Target, a HEAT repeat domain-containing protein: MNGNGNNFSNWEGEAFEEMLFDYLDNGYLENIITFFEHEPEQIKLIPKMLADERLRVKVGAFAIIEELKVKNPVALQEIVPDIIKLLNSKEKNVRGDAAYALEIIGNKEARPALIEALTKEEDPQVKEFIEDALKSIQ
Starting design, a nanobody numbered sequentially from its first residue: EVQLQESGGGLVQAGGSLRLSCAASGSDFSEKDMGWYRQAPGKQREVVAVIFSGGYPNYVDSVKGRFTISRDNAKNTVYLQMNSLKPEDTAVYYCNVLDYPSGFEGEWGKGTLVTVSS

Computed backbone of the complex, before any changes:
């Protein structure tokens, strides 16, 4: 996606997000990573990708997190608070996605939220994923 | 080079259960993300479930709550437990190494046929 000059403010709103998620669903991961390198504030869309119903979008989000852990770890840490919010989702699969994403990122500041989520969690599989994240984040 | 062999398919009535196995040979199975895919007659092959190397699973909506993907790294095997089967689950099921952006890494095997009768 080529913008005119240096103004990227035209890339916003739900239509833009839908286009980006469709691109990811069609397997254009490298294009999305390149986009985030030029638009680092858009990395805040990754928590929305984790909550998307489409499996390929979710898997792509995890792949992006793994790449950013290497290429831009500072920017990756900025999305930890929004991923922590997903630990409170009504959907158990989203709570599990959040726990696994926090495990990959490895930010120790997520530990208090993971401990709190563990005390409230009733699904045995999600509990196990939260426990795994806590073991990994030391 | 990873070689994959699917098994466990068969004919089952709607509401029934089947357990599929995917035996991997070759190197470094425990470090690979794995997926189960299916192809119904006349349709494109689609991903059904994935399991990351760390054991975290994920599913498409149409099988959530009915299918469970798991792995046994000691046996280099991925499983798909399919419960509450429906006729629309009828397909040839394949496993593969998950790869981006293509969605798979290796060559497809012969798969294992699952037929769900009404």
């Amino acid at each position: 996606m080529n913008g005119n000059g240096n103004n990227f403010s035209n890339w916003e709103g739900e239509a833009f997000e839908e286009m980006l998620f469709d691109y990811l669903d069609n397997g254009y991961l490298e294009n999305i990573i390149t986009f985030f390198e030029h638009e680092p504030e858009q990395i805040k869309l990754i928590p929305k990708m984790l909550a998307d119903e489409r499996l390929r979008v979710k898997v792509g989000a995890f792949a992006i997190i793994e790449e950013l852990k290497v290429k831009n770890p500072v920017a990756l840490q900025e999305i930890v608070p929004d991923i922590i919010k997903l630990l409170n989702s009504k959907e158990k699969n989203v709570r599990g996605d959040a726990a696994y994403a926090l495990e990959i990122i490895g930010n120790k500041e997520a530990r208090p939220a993971l401990i709190e989520a563990l005390t409230k969690e009733e699904d045995p599989q999600v509990k196990e994923f939260i426990e795994d994240a806590l073991k990994s984040i030391q | 080079e990873v070689q994959l062999q699917e098994s466990g398919g068969g004919l089952v009535q709607a509401g029934g259960s089947l357990r599929l196995s995917c035996a991997a040979s070759g190197s470094d199975f425990s470090e690979k993300d794995m997926g189960w895919y299916r192809q119904a007659p006349g349709k494109q092959r689609e991903v059904v479930a994935v399991i990351f190397s760390g054991g975290y699973p994920n599913y498409v909506d149409s099988v959530k709550g009915r299918f469970t993907i798991s792995r046994d790294n000691a046996k280099n095997t991925v499983y798909l437990q399919m419960n509450s089967l429906k006729p629309e689950d009828t397909a040839v099921y394949y496993c593969n190494v998950l790869d981006y952006p293509s969605g798979f890494e290796g060559e497809w095997g012969k798969g294992t046929l699952v037929t769900v009768s009404s």

Every pose and every effect on binding described here is computed from modeled structures, and none of it has been tested in the lab.

## Trial 1: N58F

The first mutation swaps a small polar side chain for a large aromatic one. N58 sits in CDR2 of the nanobody, where it packs against the target's L55 and forms an H-bond to the target's D97.

N58F — predicted effect: strongly unfavorable for binding. The starting design remains the template.

With F58 in place, the model no longer settles on a trustworthy way of docking, so no new contacts can be read. A likely reason is size: phenylalanine is much bulkier than asparagine, and this spot may not have room for it.

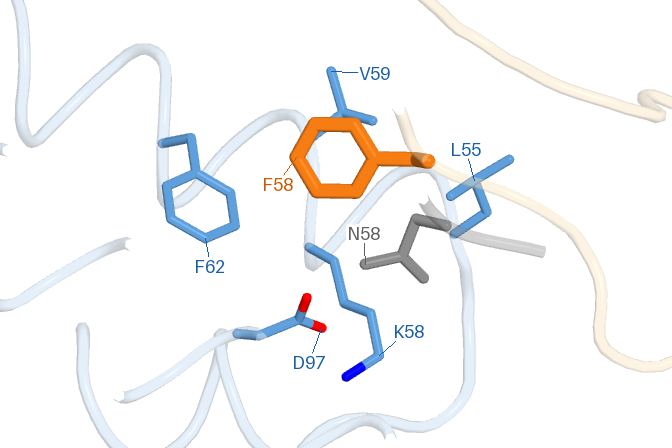
N58F, with the old asparagine in gray, the new phenylalanine in orange and target residues L55, K58, V59, F62 and D97 in blue. The close-ups each come from a single predicted structure, whose polar contacts are dashed; the text follows the consensus of the predictions, so the two can differ.

## Trial 2: N58L

The same CDR2 position is changed again, this time to leucine, which is nonpolar but smaller than phenylalanine and not aromatic. The residue being replaced is still N58, with its packing on the target's L55 and its H-bond to D97.

Flag on N58L: possible affinity gain, and a large one by prediction. L58 is carried forward in the new template.

L58 gives up the H-bond but now packs on four target residues: L55, K58, V59 and F62. Elsewhere, the binder's K64 is no longer close to the target's K58, which removes a pairing of like charges. The probable benefit is nonpolar contact, since L55, V59 and F62 are all hydrophobic. Because leucine cannot make the H-bond either, losing that bond is unlikely to be what sank phenylalanine.

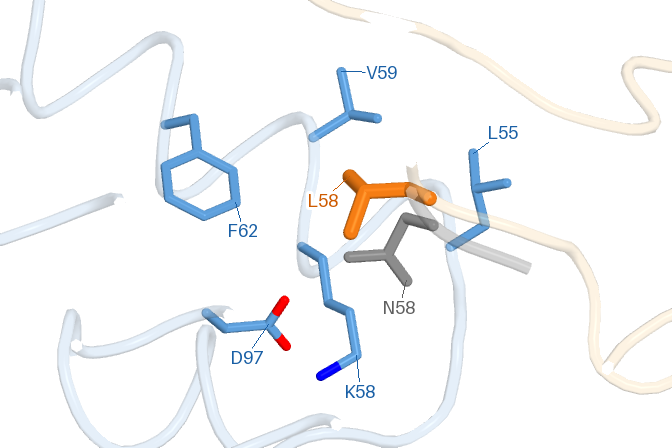
N58L, with the new leucine shown beside target residues L55, K58, V59, F62 and D97.

## Trial 3: L58D

Position 58 now goes from leucine to aspartate, which is shorter and negatively charged. In the template, L58 covers the target's L55, K58, V59 and F62.

When L58D is introduced into the template, predicted binding to the target declines sharply. The template keeps L58.

No dependable pose comes out of the modeling, so the fate of the individual contacts is unknown. The inference is about polarity: a charged side chain is a poor match for a patch made largely of L55, V59 and F62, and the target's K58 nearby does not appear to make up for it.

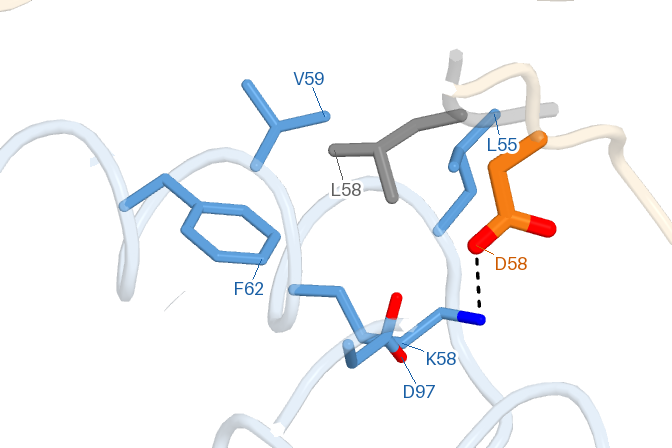
L58D, with the new aspartate shown beside target residues L55, K58, V59, F62 and D97.

## Trial 4: P101S

This trial moves to CDR3, the longest of the binder's loops. P101 packs on a single target residue, E30, and the mutation replaces its rigid ring with a small polar side chain.

Let's talk about P101S. It isn't predicted to change binding to the target in any meaningful way, and the template keeps P101.

S101 has only glancing contact with E30. Losing the proline's packing there seems to cost little, perhaps because one contact with a charged residue contributes little to begin with.

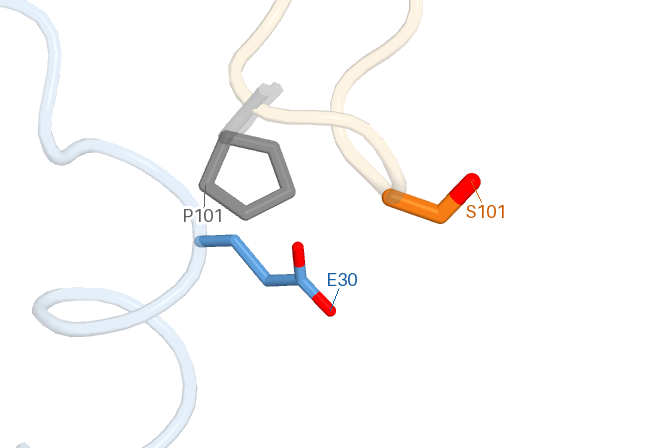
P101S, with the old proline and the new serine shown near target residue E30.

## Trial 5: Y56L

Y56, in CDR2, is the binder's most connected residue. Its ring packs on the target's F62, G96, D97, Y100 and F129, and its side chain also forms H-bonds to the backbone of G96 and D97, plus another to D97. Leucine keeps some nonpolar bulk but has neither the ring nor the hydroxyl.

Y56L — predicted effect: strongly unfavorable for binding. Y56 stays in the template.

The modeled complex loses its definition, and no contacts can be assigned to L56. Leucine cannot form side-chain H-bonds, so the likely cost is that whole network, along with the aromatic packing. This trial alone cannot separate the two.

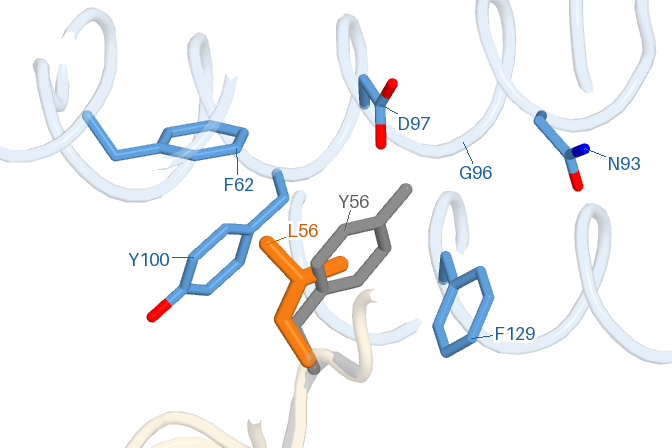
Y56L, with the old tyrosine and the new leucine shown among target residues F62, N93, G96, D97, Y100 and F129.

## Trial 6: G54S

G54 is a CDR2 glycine with no side chain and no steady contact with the target. The mutation to serine adds a small hydroxyl-bearing group.

Flag on G54S: possible affinity gain, according to the prediction. S54 joins L58 in the new template.

S54 packs on the target's Y100 and forms an H-bond to it. The probable explanation is simple: a short polar side chain reaches a partner that glycine could not, and it is small enough to fit without disturbing its neighbors.

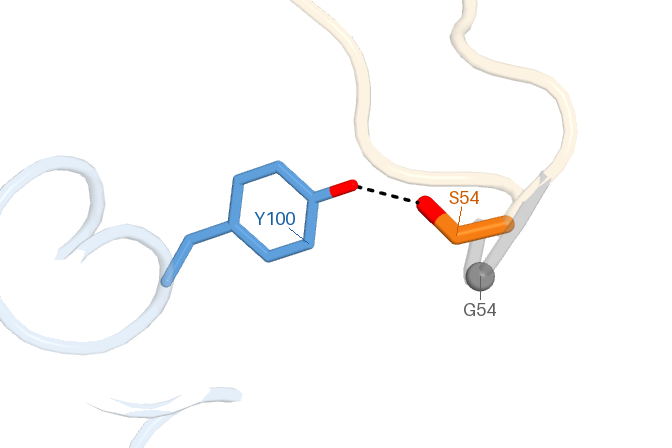
G54S, with the new serine shown beside target residue Y100.

## Trial 7: Y56F

Position 56 returns with a much finer change. Phenylalanine differs from tyrosine only in lacking the hydroxyl, so this trial asks what that one group is worth. Y56 still packs on the target's F62, G96, D97, Y100 and F129 and still holds its H-bonds to G96 and D97.

When Y56F is introduced into the template, predicted binding to the target declines, though less drastically than with leucine. The template keeps Y56.

F56 packs on the same five target residues, but every H-bond from this position is gone. Since the packing partners are unchanged, the missing H-bonds are the likeliest cause. The ring alone seems to hold the pose together, and the hydroxyl appears to add to it.

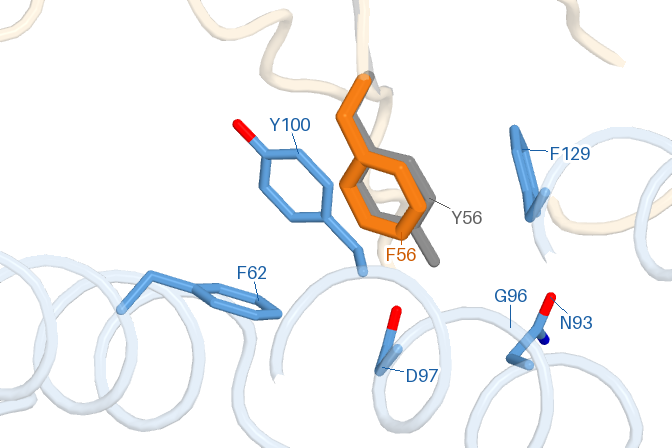
Y56F, with the new phenylalanine shown among target residues F62, N93, G96, D97, Y100 and F129.

## Trial 8: P101S

The CDR3 mutation from trial 4 is repeated, now in a template that also carries S54. In this setting P101 makes only light contact with the target's G27 and E30.

Let's talk about P101S a second time. Again it isn't predicted to change binding to the target, and P101 stays.

S101 touches the same two residues just as lightly. The binder's F52 picks up packing on the target's V59, but with no visible benefit in the prediction. Position 101 seems to lie at the edge of the interface, where side-chain identity matters little.

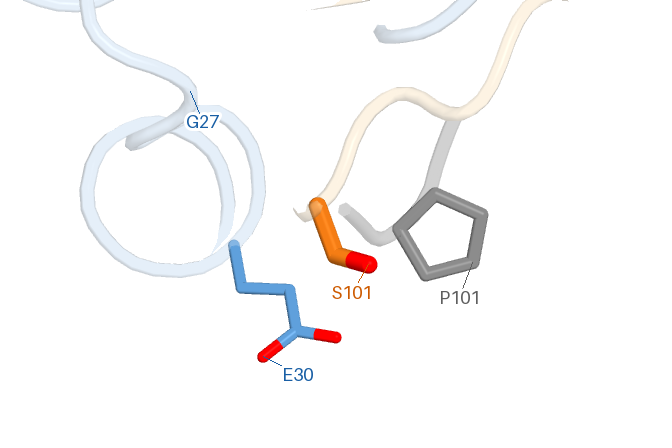
P101S in the later template, with proline and serine shown near target residues G27 and E30.

## Trial 9: F52L/Y56H/F104Y

Three mutations arrive together. In CDR2, F52 packs on the target's F62 and Y100, while Y56 has its usual packing and H-bonds. In CDR3, F104 has no steady contact with the target.

F52L/Y56H/F104Y — predicted effect: strongly unfavorable for binding. None of the three is carried forward.

L52 keeps Y100 but loses F62. H56 keeps an H-bond to D97 and packing on Y100 and F129, but loses the H-bonds to the target's backbone and its contact with F62 and G96. Y104 gains packing on R56, and the binder's L98 gains V59, while S54 no longer packs on Y100 and L58 no longer packs on K58. The gains evidently don't compensate. The thinner contacts at 52 and 56 are plausible causes, but the trial cannot divide the blame.

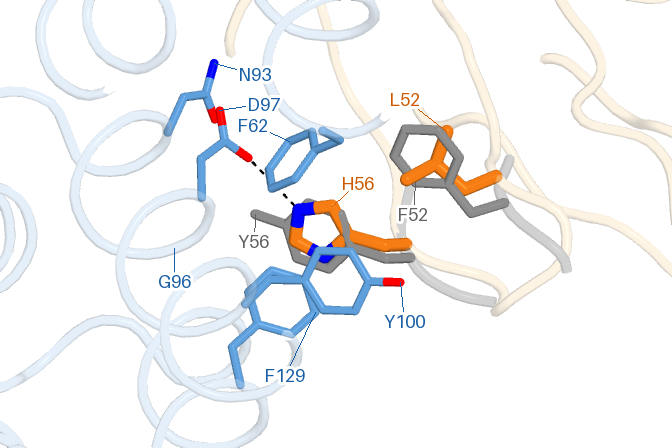
Y56H and F52L, shown among target residues F62, N93, G96, D97, Y100 and F129.

## Trial 10: Y56V/Y100W/S102Q

This set pairs another change at Y56, the CDR2 hub, with two in CDR3. The binder's Y100 packs on the target's L29, V59 and A63, and S102 has no steady contact.

Flag on Y56V/Y100W/S102Q: possible affinity loss, predicted to be large. The template is unchanged.

The model gives no reliable placement for any of the three new side chains. Valine has no ring and no H-bonding group, so Y56V is a reasonable suspect in light of trials 5 and 7. Whether the larger W100 or the longer Q102 also does harm cannot be told from this trial.

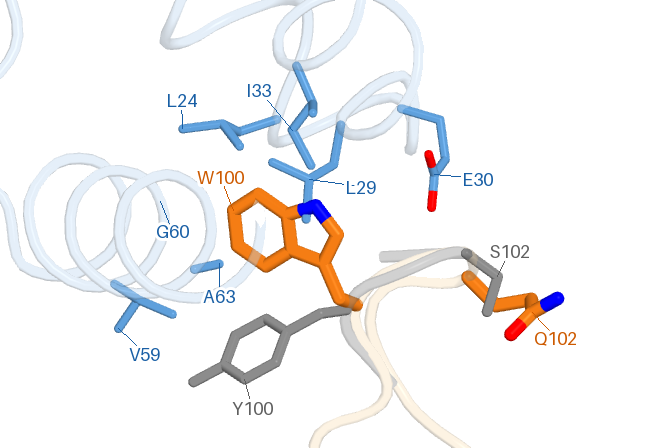
Y100W and S102Q, shown near target residues L24, L29, E30, I33, V59, G60 and A63.

## Trial 11: S54N/L58N/F104L

Two CDR2 positions that were improved earlier change here, along with one in CDR3. S54 packs on and H-bonds to the target's Y100, L58 covers L55, K58, V59 and F62, and F104 touches nothing steadily.

When S54N/L58N/F104L is introduced into the template, predicted binding to the target drops steeply. S54, L58 and F104 all remain.

The predicted pose is too uncertain to yield contacts. L58N restores the starting residue, which already compared badly with leucine, so giving up that nonpolar surface probably contributes. The separate effects of N54 and L104 stay unresolved.

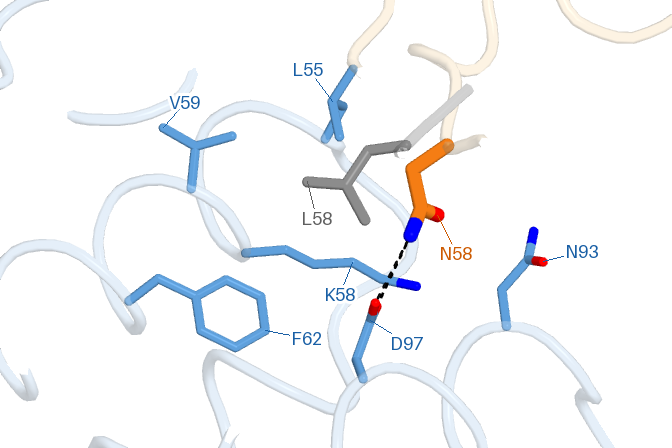
L58N, with the new asparagine shown beside target residues L55, K58, V59, F62, N93 and D97.

## Trial 12: M34V/S54G/L58N

Here S54G and L58N return both improved CDR2 positions to their starting residues, and M34V is added in CDR1. M34 has no steady contact with the target; S54 and L58 have the contacts described above.

Let's talk about M34V/S54G/L58N. It is predicted to hurt binding to the target badly, and the template stands.

This time the pose is readable. N58 is back to packing on L55 with an H-bond to D97, G54 touches nothing steadily, and neither does V34. The result fits trials 2 and 6 run in reverse: less nonpolar cover and no H-bond to the target's Y100. Any part played by M34V is hidden.

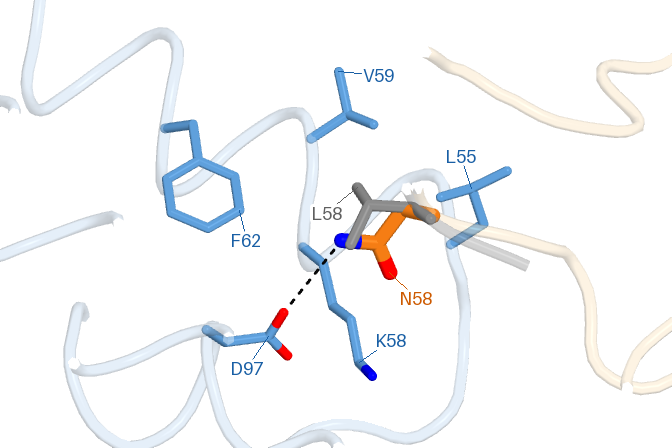
L58N, with the restored asparagine shown beside target residues L55, K58, V59, F62 and D97.

## Trial 13: Y56L/Y59I/G103S

Y56L reappears, accompanied by Y59I in CDR2 and G103S in CDR3. Y59 only grazes the target's L55, and G103 has no steady contact, so nearly all the contact at stake belongs to Y56.

Y56L/Y59I/G103S — predicted effect: strongly unfavorable for binding. The template keeps all three original residues.

No well-defined complex emerges. Y56L produced the same result alone in trial 5, so it is probably sufficient to explain this one, again through lost H-bonds and aromatic packing. I59 and S103 cannot be judged.

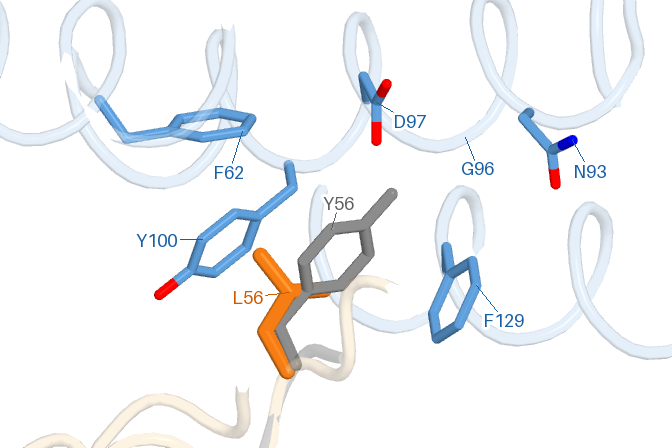
Y56L, with the old tyrosine and the new leucine shown among target residues F62, N93, G96, D97, Y100 and F129.

## Trial 14: F52Y/Y100R/F104L

One CDR2 and two CDR3 positions change. F52 packs on the target's F62 and Y100, the binder's Y100 packs on L29, V59 and A63, and F104 makes no steady contact.

Flag on F52Y/Y100R/F104L: possible affinity gain, by prediction. All three are carried forward.

Y52 packs on the same two target residues as F52 did. R100 loses the tyrosine's contacts without gaining steady ones, and L104 makes none either. The contacts therefore do not explain the improvement, and no single mutation can be credited. What can be said is that an aromatic ring is retained at 52, and that tyrosine at 100 is evidently not essential in this context.

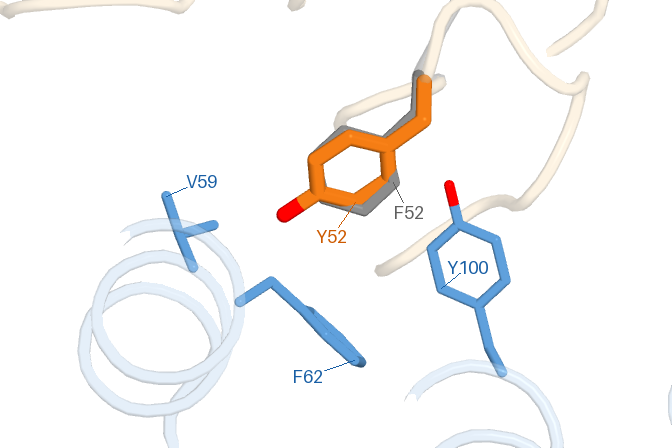
F52Y, with the new tyrosine shown beside target residues V59, F62 and Y100.

## Trial 15: L98R

L98, in CDR3, only brushes the target's V59. The mutation replaces this nonpolar side chain with a long, positively charged one.

When L98R is introduced into the template, predicted binding to the target falls heavily. L98 stays.

On paper the new contacts look attractive: R98 packs on V59 and forms a salt bridge with the target's E66. They don't account for the loss. One possibility is that burying a charge beside nonpolar V59 costs more than the salt bridge returns.

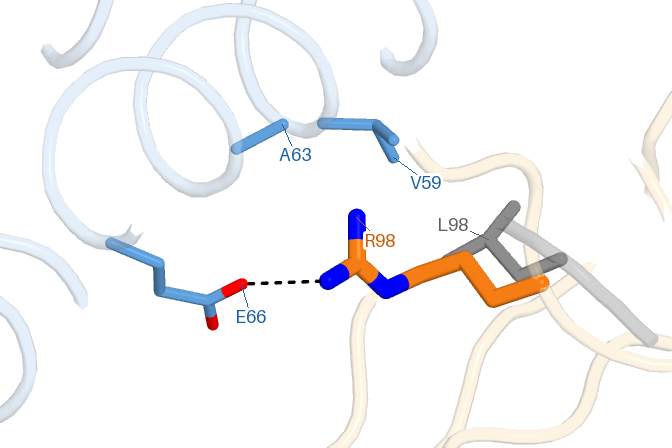
L98R, with the new arginine shown near target residues V59, A63 and E66.

## Final design

The overall best is the template from trial 14, which carries F52Y, G54S, N58L, Y100R and F104L. It is predicted to bind far better than the starting design.

Final sequence: EVQLQESGGGLVQAGGSLRLSCAASGSDFSEKDMGWYRQAPGKQREVVAVIYSSGYPLYVDSVKGRFTISRDNAKNTVYLQMNSLKPEDTAVYYCNVLDRPSGLEGEWGKGTLVTVSS

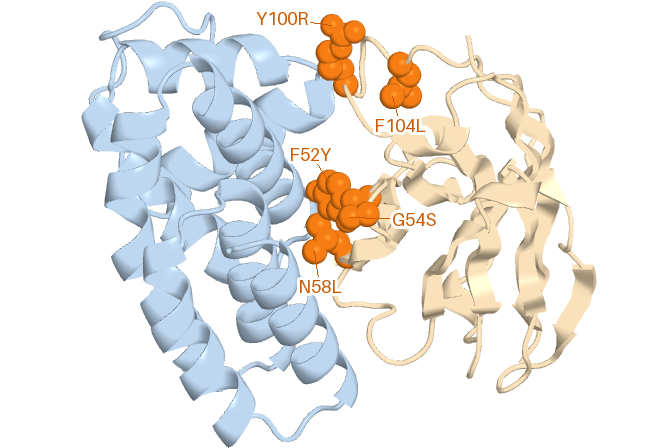
The whole final complex, with the target in pale blue, the binder in pale orange and the side chains that differ from the start as orange spheres.

## What this target wants from a binder

The predictions favor a CDR2-centered interface. At 56 they favor tyrosine, which combines a ring packed among F62, G96, D97, Y100 and F129 with H-bonds to G96 and D97. Removing only the hydroxyl weakens predicted binding, leucine is much worse, and the sets containing histidine or valine also fail.

At 58 they favor a mid-sized nonpolar side chain. Leucine covers L55, K58, V59 and F62, whereas asparagine covers less and both phenylalanine and aspartate fare badly. At 54 a small hydroxyl-bearing residue suits the target's Y100; asparagine was tried only within a failing set.

At 52 an aromatic ring facing F62 and Y100 looks sensible, though tyrosine's advantage over phenylalanine was never isolated. Around these positions, the binder's V47 and V60 pack on L55, P57 on F129 and K64 on N93. None of these four was varied, so keeping them is the cautious choice. D61 lies near the target's E53, a pairing of like charges that also went untested.

CDR3 gives weaker guidance. Position 101 tolerates proline or serine, and arginine at 100 and leucine at 104 are acceptable in the final combination. Arginine at 98 is best avoided despite its salt bridge. Overall, the predictions favor preserving the tyrosine H-bonds and filling the L55, V59 and F62 patch without excess bulk or negative charge.